# Building a Minibinder Against a Winged Helix-Turn-Helix Protein

The surface covered here is a broad hydrophobic strip with charged edges. It belongs to a winged helix-turn-helix domain-containing protein from Pyrobaculum, a class of fold best known for binding DNA. The binder is an 81-residue helical minibinder. Both the structures and the verdicts on binding are computed, the verdicts from interface scores on predicted models, and nothing here is measured.

Target sequence: MDKLNNEHLLRLINQVFNDSIPWKIVKVLAQDHYGLTLRELARRVGVAPKTLYRHIERLEKAGVLEVHKPSPRIKLIKLTSKYLWVKDFLQLNPHGE

Starting binder: SEEEEEREKERREILDRIAVLIDRGEVDAAFALLLFLLSIIIKEKSYSAAILRLIVKVAKKLAKKMEEMDRREEEEEEEQQ

Co-folded model of the target and the binder:
């Protein structure tokens, strides 16, 4: 076998990036259709809000995620649509391996 | 075939760009470009083992650089207090 299937490739990437904050953010956001507040995202990723804020600002500038304001008091963080393929990967591995 | 060789060349060029971004400390841009490359690779069934090994190598380098920069920024914030 000269090539790996997609499941094997994504398992290797997940192993390499497992503790990486940007990768955790992407995985959490890929599973949520409506977006998350900063506080909700920080809780799910398991980091302090200040730490998460730095990463959100940088990832937004890099085009990985978007910040939406559905109302004046609500900000929601969403994964950019071109990165939603991560959701499909997570569904191919339903036991979270 | 010429088409497969062109795809391999494109993938190597993207990986080279990612490595340059990492060396410059532009970790978020490198991460975004790596995600883009992965989106291409996942849709295609024909790619070399050499490309897969290079992807993993670059991803490891990126992860290490991200940790280093997070520690450095935390130190800088403490110094400014």
């Amino acid at each position: 076998m000269d090539k790996l299937n997609n499941e094997h490739l994504l398992r290797l990437i997940n192993q390499v990036f497992n503790d990486s904050i940007p990768w955790k953010i992407v995985k959490v956001l890929a599973q949520d259709h409506y977006g998350l507040t900063l506080r909700e995202l920080a809780r799910r990723v398991g980091v302090a809000p200040k730490t998460l804020y730095r990463h959100i600002e940088r990832l937004e500038k890099a085009g990985v995620l978007e910040v939406h304001k559905p109302s004046p008091r609500i900000k929601l963080i969403k994964l950019t649509s071109k990165y939603l393929w991560v959701k499909d990967f997570l569904q191919l591995n339903p036991h979270g391996e | 075939s010429e088409e497969e060789e062109e795809r391999e060349k494109e993938r190597r060029e993207i990986l080279d760009r990612i490595a340059v971004l990492i060396d410059r400390g532009e970790v978020d841009a490198a991460f975004a470009l790596l995600l883009f490359l992965l989106s291409i690779i996942i849709k295609e069934k024909s790619y070399s083992a050499a490309i897969l090994r290079l992807i993993v190598k670059v991803a490891k380098k990126l992860a290490k650089k991200m940790e280093e920069m997070d520690r450095r920024e935390e130190e800088e914030e403490e110094e400014q207090q």

The middle of the target's strip is built from L9, L12, I13, V16 and F17, with P22, W23, V26 and L59 at one end and W85 at the other. Target K50, R54 and R58 form a basic patch along one edge. The binder lays its second and third helices over this surface, and the loop between them reaches the target's N-terminus.

Each step tests substitutions on the working design, the best version so far. They are carried forward only if predicted binding improves.

## The P22–W23 pocket and the basic edge

The opening step is D28E+F31L, both on the binder's second helix. The affinity it confers is predicted to trail that of the working design by a wide margin. Binder F31 starts out against target P22, W23, V26 and L59. L31 keeps P22 and gains F17, but loses the other three. E28 stays on target R58 and adds L59. Leucine, smaller and without a ring, probably fills this pocket less well, though the pair is tested together.

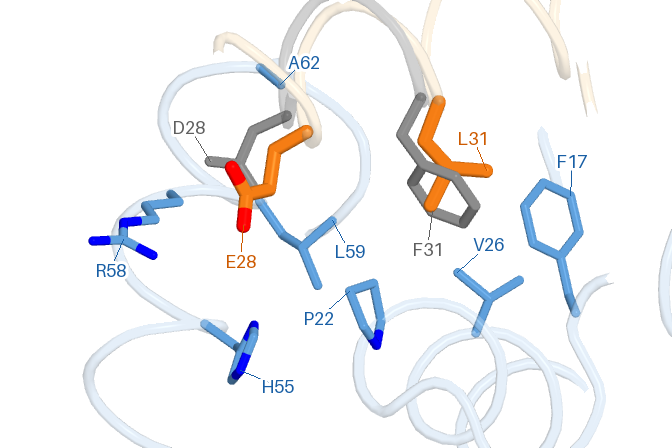
Close-up of F31L and D28E, with the old side chains gray, the new ones orange and target residues including P22, V26 and R58 in blue. Dashes in these pictures mark polar contacts in a single prediction; some don't hold up in repeat predictions, and the text doesn't count them.

Next comes A32M+E73N. If it is engineered into this binder, the target is expected to find it a much looser partner. The backbone of binder A32 hydrogen-bonds to target Y83. M32 gives that up and rests on target A62 and V64 instead. On the third helix, E73 forms salt bridges with target R54 and R58, and N73 makes no lasting contact. Asparagine has no charge to offer the basic patch, a likely part of the loss.

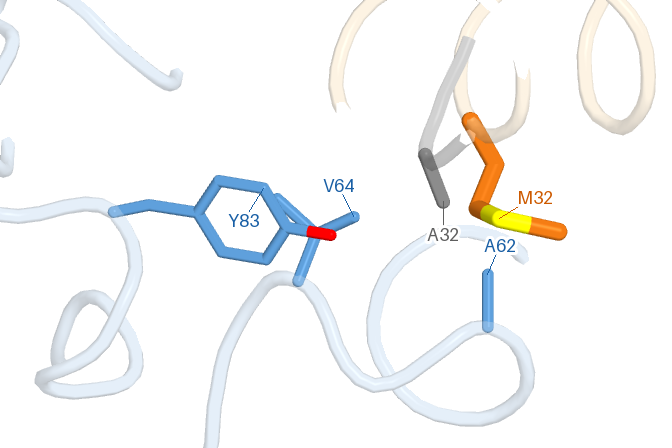
Close-up of A32M beside target A62, V64 and Y83.

The following step is A49S+D70S, on the third helix. For the binder in complex with the target, this is predicted to be an affinity-reducing change. Position 49 has no lasting target contact before or after. Binder D70 hydrogen-bonds to target H55, and S70 does not, while A32 gains a contact with target A62. The shorter serine probably cannot replace aspartate's hold on the histidine.

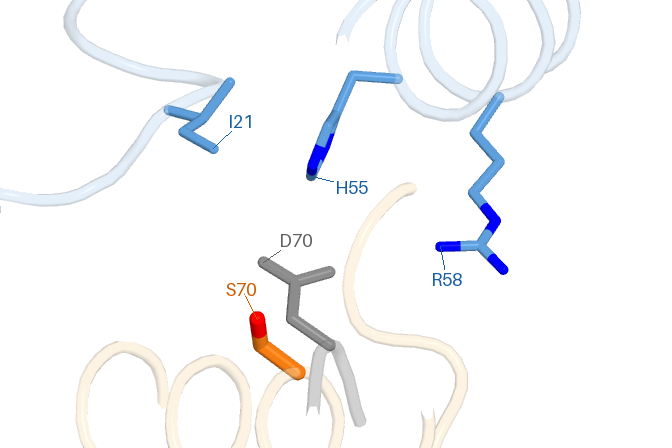
Close-up of D70S near target I21, H55 and R58.

## Along the helix that carries V16 and F17

Here the substitutions are L34Y+A59L, one on each of the binder's two main helices. With them, the predicted affinity for the target falls sharply. Binder L34 sits against target F17, whereas Y34 has only a marginal contact with I13. L59 keeps A59's contacts with target V16 and F17 and adds I13. More contact at position 59 does not rescue the pair, perhaps because the added bulk crowds a tight seam.

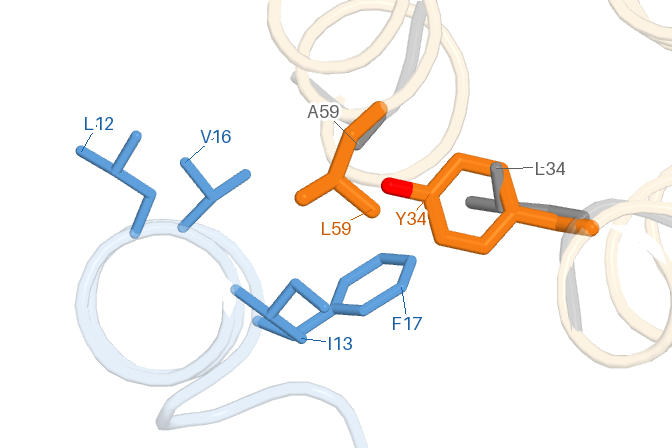
Close-up of A59L and L34Y against target L12, I13, V16 and F17.

Position 59 returns in A59Q+E73D. Here is the call: predicted binding is down, and by a lot. The Q59 side chain hydrogen-bonds to the backbone of target V16 while still touching V16 and F17. D73 keeps its salt bridge with target R58 but only touches R54. Nearby, binder L38 trades target W85 for F17, and L62 loses F17. The new hydrogen bond does not make up for the rest, and crowding by the larger glutamine is again a possible reason.

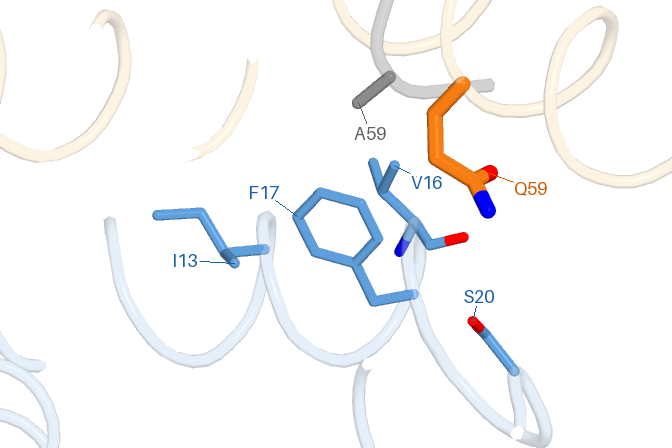
Close-up of A59Q with target I13, V16, F17 and S20.

The next step pairs L38M with D70Y. The affinity conferred by L38M+D70Y is predicted to equal that of the working design, which therefore stays as it is. M38 keeps all of L38's neighbors on the target: L9, I13 and W85. Y70 replaces the hydrogen bond to target H55 with contacts to H55 and P22. Methionine is hydrophobic and similar in size to leucine, which probably explains why position 38 accepts it.

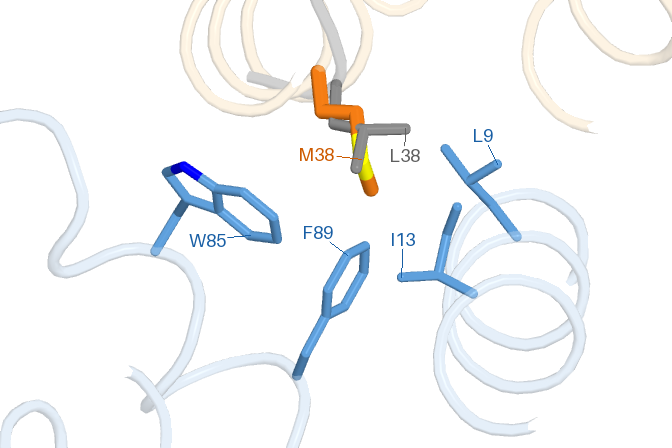
Close-up of L38M among target L9, I13, W85 and F89.

L52V+A63K changes two positions on the third helix. With it built in, the target is predicted to find the binder a tighter partner, so both substitutions are carried forward. V52 gives up L52's firm contacts with target L4 and L9 for marginal ones with L9 and L12. K63 keeps A63's contact with target F17, adds V16, and hydrogen-bonds through its side chain to the V16 backbone. Elsewhere, binder A32 gains target A62 and K45 gains D2. The visible gains favor K63, but the pair does not show which substitution matters.

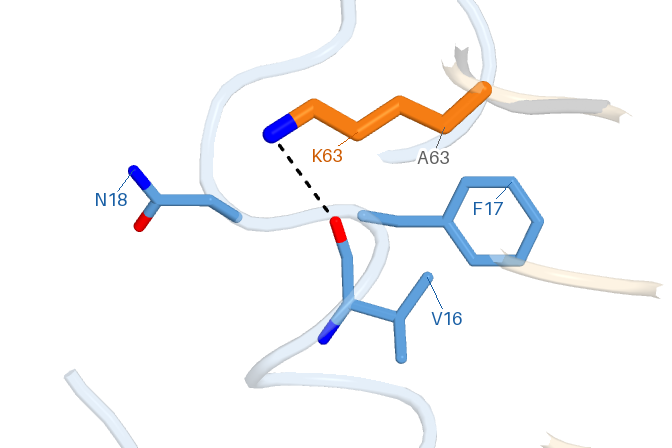
Close-up of A63K near target V16, F17 and N18.

## From the aromatic pocket to the N-terminal loop

F31Y+E73N goes back to the pocket and the basic edge. For the modelled complex, it is a strongly affinity-reducing change. Y31 keeps F31's contacts with target F17, P22 and L59 but loses W23 and V26. N73 retains only a faint contact with target R54. Binder D28 and D70 both gain salt bridges with target R58, yet these do not compensate. Tyrosine's polar hydroxyl probably suits this greasy pocket less well than a plain ring.

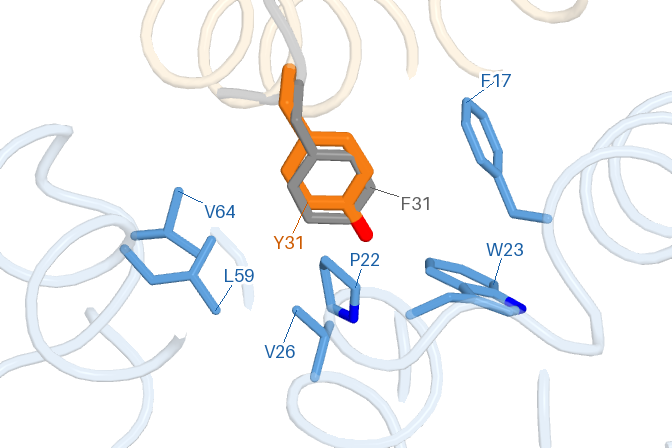
Close-up of F31Y with target F17, P22, W23, V26, L59 and V64.

I41L+K63A keeps V52 and puts alanine back at position 63. With it, the predicted affinity stays where it was, and K63 remains in the working design. Position 41 makes only slight contact with target N6 and L9 either way. A63 holds on to target F17 but loses V16 and the hydrogen bond to its backbone, and binder K45 loses target D2. The lysine's extra reach seems to add little, unless I41L hides a cost.

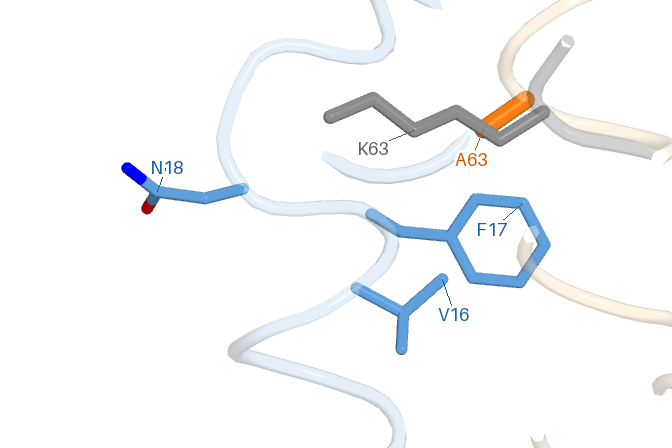
Close-up of K63A beside target V16, F17 and N18.

L38D+V56E places two acids against the hydrophobic strip. Here is the call: predicted binding is down. D38 stays near target I13 and W85 but loses L9, while E56 still touches L12 as V56 does. Around them, binder F31 loses target V26 and L59, A32 loses A62, L35 picks up W23 and V26, and D28 gains L59. Burying negative charge among oily side chains is probably costly, though the step does not divide the blame.

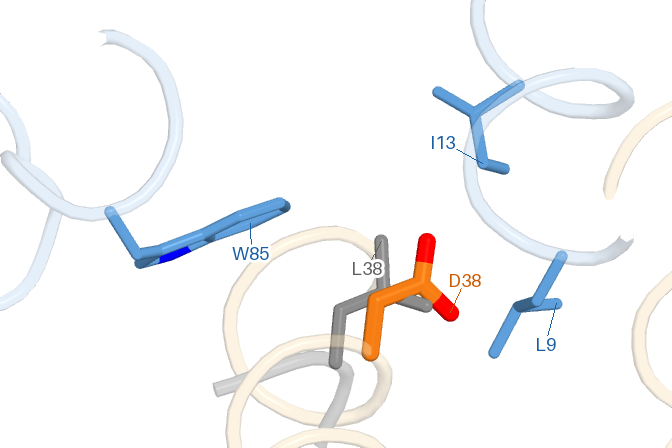
Close-up of L38D facing target L9, I13 and W85.

L38K+Y47W tries a positive charge at position 38 and a larger ring in the loop. The affinity it confers is predicted to trail that of the working design by far. K38 loses target L9, keeps I13 and W85, and gains a hydrogen bond to N14. The Y47 side chain hydrogen-bonds to target N6 and to the backbone of N5 and N6. W47 loses those bonds, keeping L9 and a backbone-to-backbone bond with L4. Binder I41 gains target N6 as I42 loses it. A charge at position 38 again looks poorly matched to its oily surroundings.

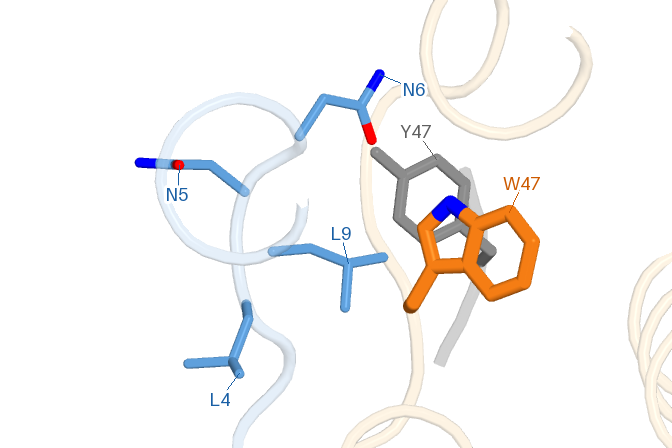
Close-up of Y47W near target L4, N5, N6 and L9.

L62F+M66F adds two aromatic rings to the third helix. If it is engineered into this binder, the target is expected to find it a much looser partner. F62 keeps target F17 and adds P22. F66 keeps P22 but swaps F17 for H55. Binder D28 and D70 gain salt bridges with target R58 and R54, while K63 loses its contact with F17. These contacts do not explain so large a drop. Crowding by the two rings is one possibility.

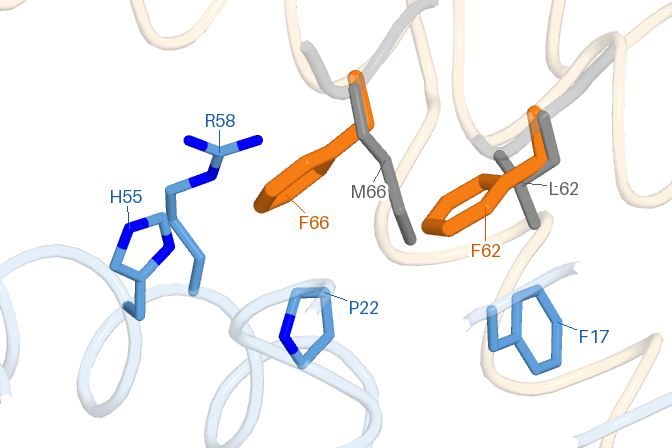
Close-up of M66F and L62F around target F17, P22, H55 and R58.

## The C-terminal stretch, K82 to F89

F36D+K45G alters the second helix and the loop after it. For the binder in complex with the target, it is predicted to be an affinity-enhancing change, and both substitutions are carried forward. F36 has only a slight contact with target Y83. D36 forms a salt bridge with target K82 and both touches and hydrogen-bonds to Y83. G45 gives up K45's contact with target D2, and binder S39 gains a hydrogen bond to W85. An acid facing a lysine is a plausible source of the gain, though K45G is not tested apart from it.

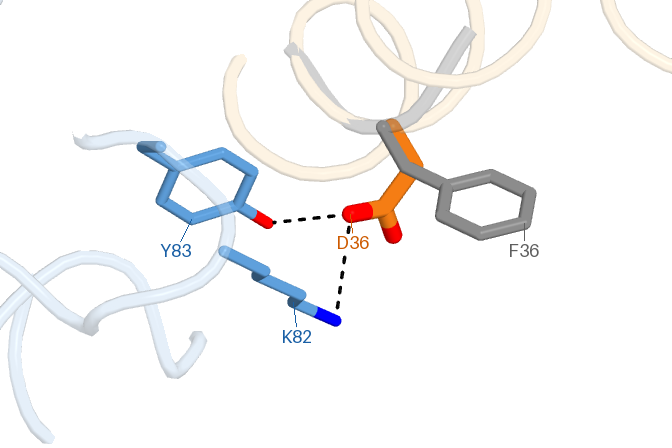
Close-up of F36D opposite target K82 and Y83.

S39H+I42T explores the same helix further along. With it, the predicted affinity stays where it was, and neither substitution is kept. H39 still rests on target W85 but loses S39's hydrogen bond to it. T42 trades target L10 and W85 for F89, keeps N6, and adds a backbone hydrogen bond to N6. Binder D70 gains a salt bridge with target R58, while F31 loses F17, A32 loses A62 and L35 loses V64. Gains and losses appear to balance.

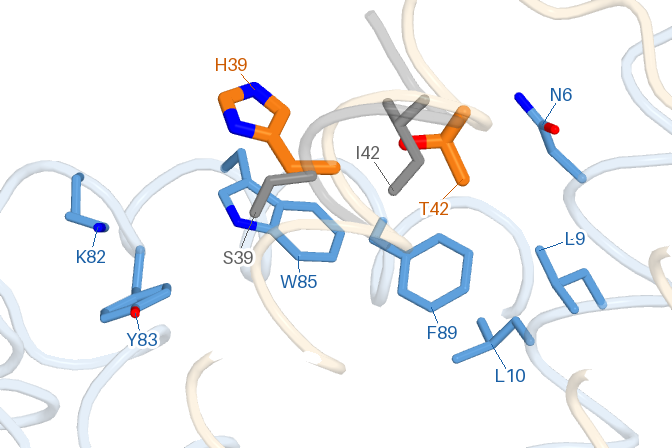
Close-up of I42T and S39H among target residues including N6, Y83, W85 and F89.

S39H returns with V52L, which restores the leucine of the starting binder. Here is the call: predicted binding is flat. H39 again keeps target W85 without the hydrogen bond. L52 makes firm contact with target L4, L9 and L12, where V52 has only slight ones. K63 gains a salt bridge with target D19, but E67 brings a like charge close to that same aspartate. The fuller contact at position 52 brings no predicted gain, so either residue seems acceptable there.

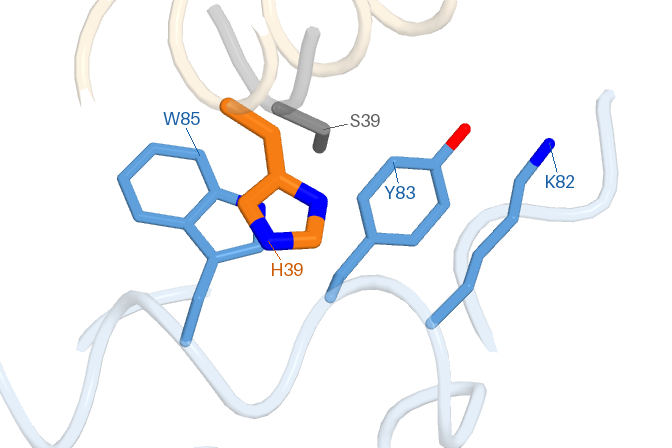
Close-up of S39H with target K82, Y83 and W85.

## The loop, the basic edge and the helix ends

S46H+K63A changes the loop and revisits position 63. The affinity it confers is predicted to equal that of the working design. S46 touches target M1, and H46 has no lasting contact. A63 keeps target F17 but loses the hydrogen bond to the V16 backbone, and binder A59 also loses V16. D70 regains its hydrogen bond to target H55. As before, alanine at position 63 comes without a predicted penalty, though again alongside another substitution.

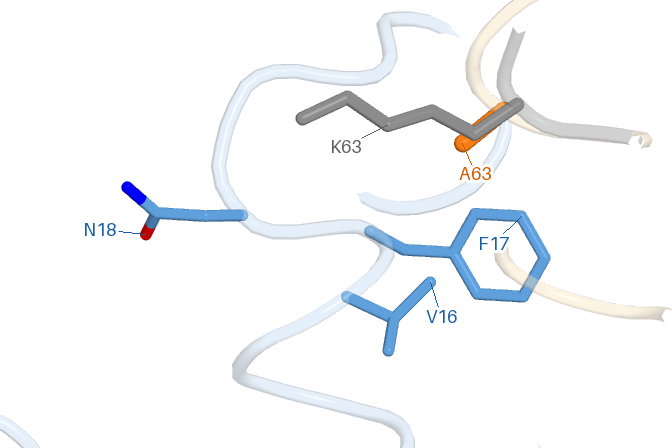
Close-up of K63A near target V16, F17 and N18.

D36R+E77D reverses one charge and shortens another acid. With it built in, the target is predicted to find the binder a looser partner. R36 loses the salt bridge with target K82 and keeps only a faint contact with Y83. D77 holds E77's salt bridge with target R54 and adds one with K50. Binder D28 gains target H55 and L59, while F31 loses L59, A32 loses A62 and S39 loses its packing against W85. Arginine and K82 are both positive, so repulsion probably contributes.

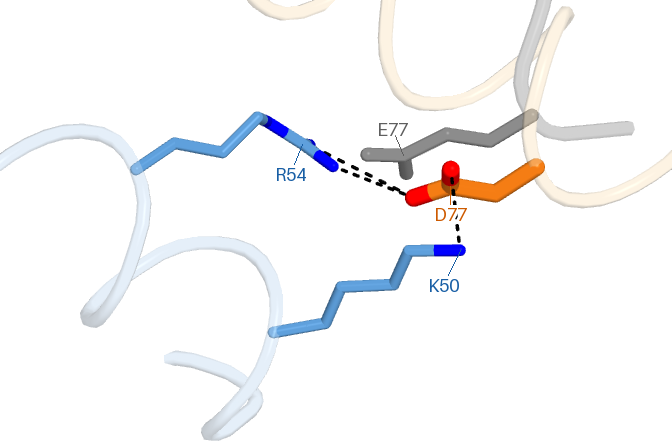
Close-up of E77D beside target K50 and R54.

I42V+V56L exchanges hydrophobic residues of slightly different size. In the modelled complex, it is an affinity-neutral change. V42 loses target L10, keeps N6 and W85, and adds F89 along with a backbone hydrogen bond to N6. L56 rests on target L12 just as V56 does. Binder A49 gains target D2, and A59 loses V16. Both positions keep their oily character, which probably accounts for the level result.

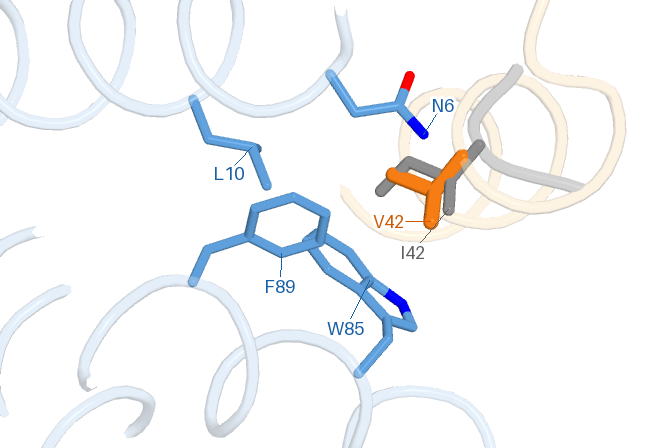
Close-up of I42V among target N6, L10, W85 and F89.

K9R+I42V combines the same valine with a substitution on the binder's first helix. With it, the predicted affinity again stays where it was, and the working design is unchanged. Neither K9 nor R9 has a lasting contact with the target. V42 keeps target W85, gains F89, and replaces its packing against N6 with a backbone hydrogen bond. Position 9 lies away from the interface and keeps its positive charge, so a small effect is unsurprising.

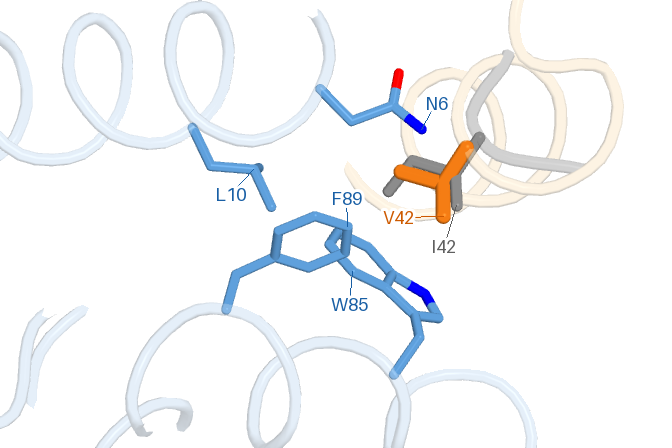
Close-up of I42V with target N6, L10, W85 and F89.

## What this target wants from a binder

The best design overall is the working design as it now stands, the starting binder with F36D, K45G, L52V and A63K. It is predicted to bind better than the start.

Final binder: SEEEEEREKERREILDRIAVLIDRGEVDAAFALLLDLLSIIIKEGSYSAAIVRLIVKVAKKLKKKMEEMDRREEEEEEEQQ

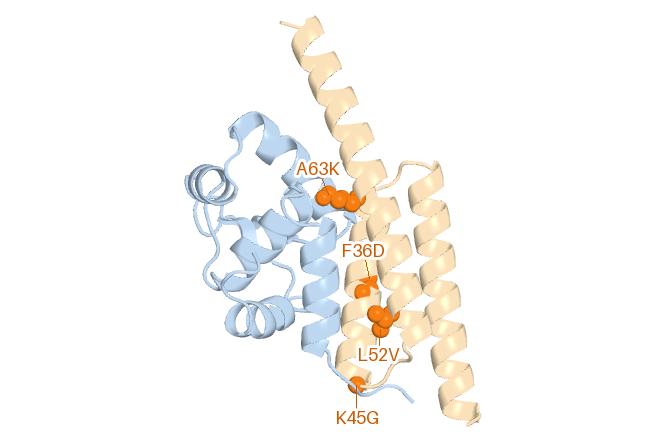
The whole final complex, with the target pale blue, the binder pale orange and the side chains that differ from the start shown as orange spheres.

The predictions favor a binder that is oily in the middle and acidic at the right edges. Position 31 carries the pocket formed by target P22, W23, V26 and L59, and phenylalanine is favored there: leucine and tyrosine both come with large predicted losses. Position 38, near target L9, I13 and W85, calls for an uncharged hydrophobic side chain. Methionine is tolerated, while both steps that place a charge there lose.

Against target V16 and F17, a small residue at position 59 looks best. Leucine and glutamine each appear in steps that fall sharply, as does the pair of phenylalanines at positions 62 and 66. Extra bulk along this seam is best avoided, even when it adds contacts.

Acids belong opposite the target's basic residues. Glutamate at position 73 faces R54 and R58, and every step that replaces it, even with aspartate, is predicted to lose heavily. Aspartate at position 36 suits K82, and arginine there is disfavored. At position 70, aspartate or tyrosine can engage H55, while serine does not.

Other positions look more forgiving. Valine or leucine serves at position 52, lysine or alanine at 63, serine or histidine at 39, and isoleucine, valine or threonine at 42. Tyrosine at position 47 is worth keeping for its hydrogen bonds to the target's N-terminal segment, though its replacement is tested only alongside L38K.

Every step here pairs two substitutions, so these preferences are inferences about positions, not isolated effects. The firmest are those that recur with different partners, above all glutamate at 73 and phenylalanine at 31.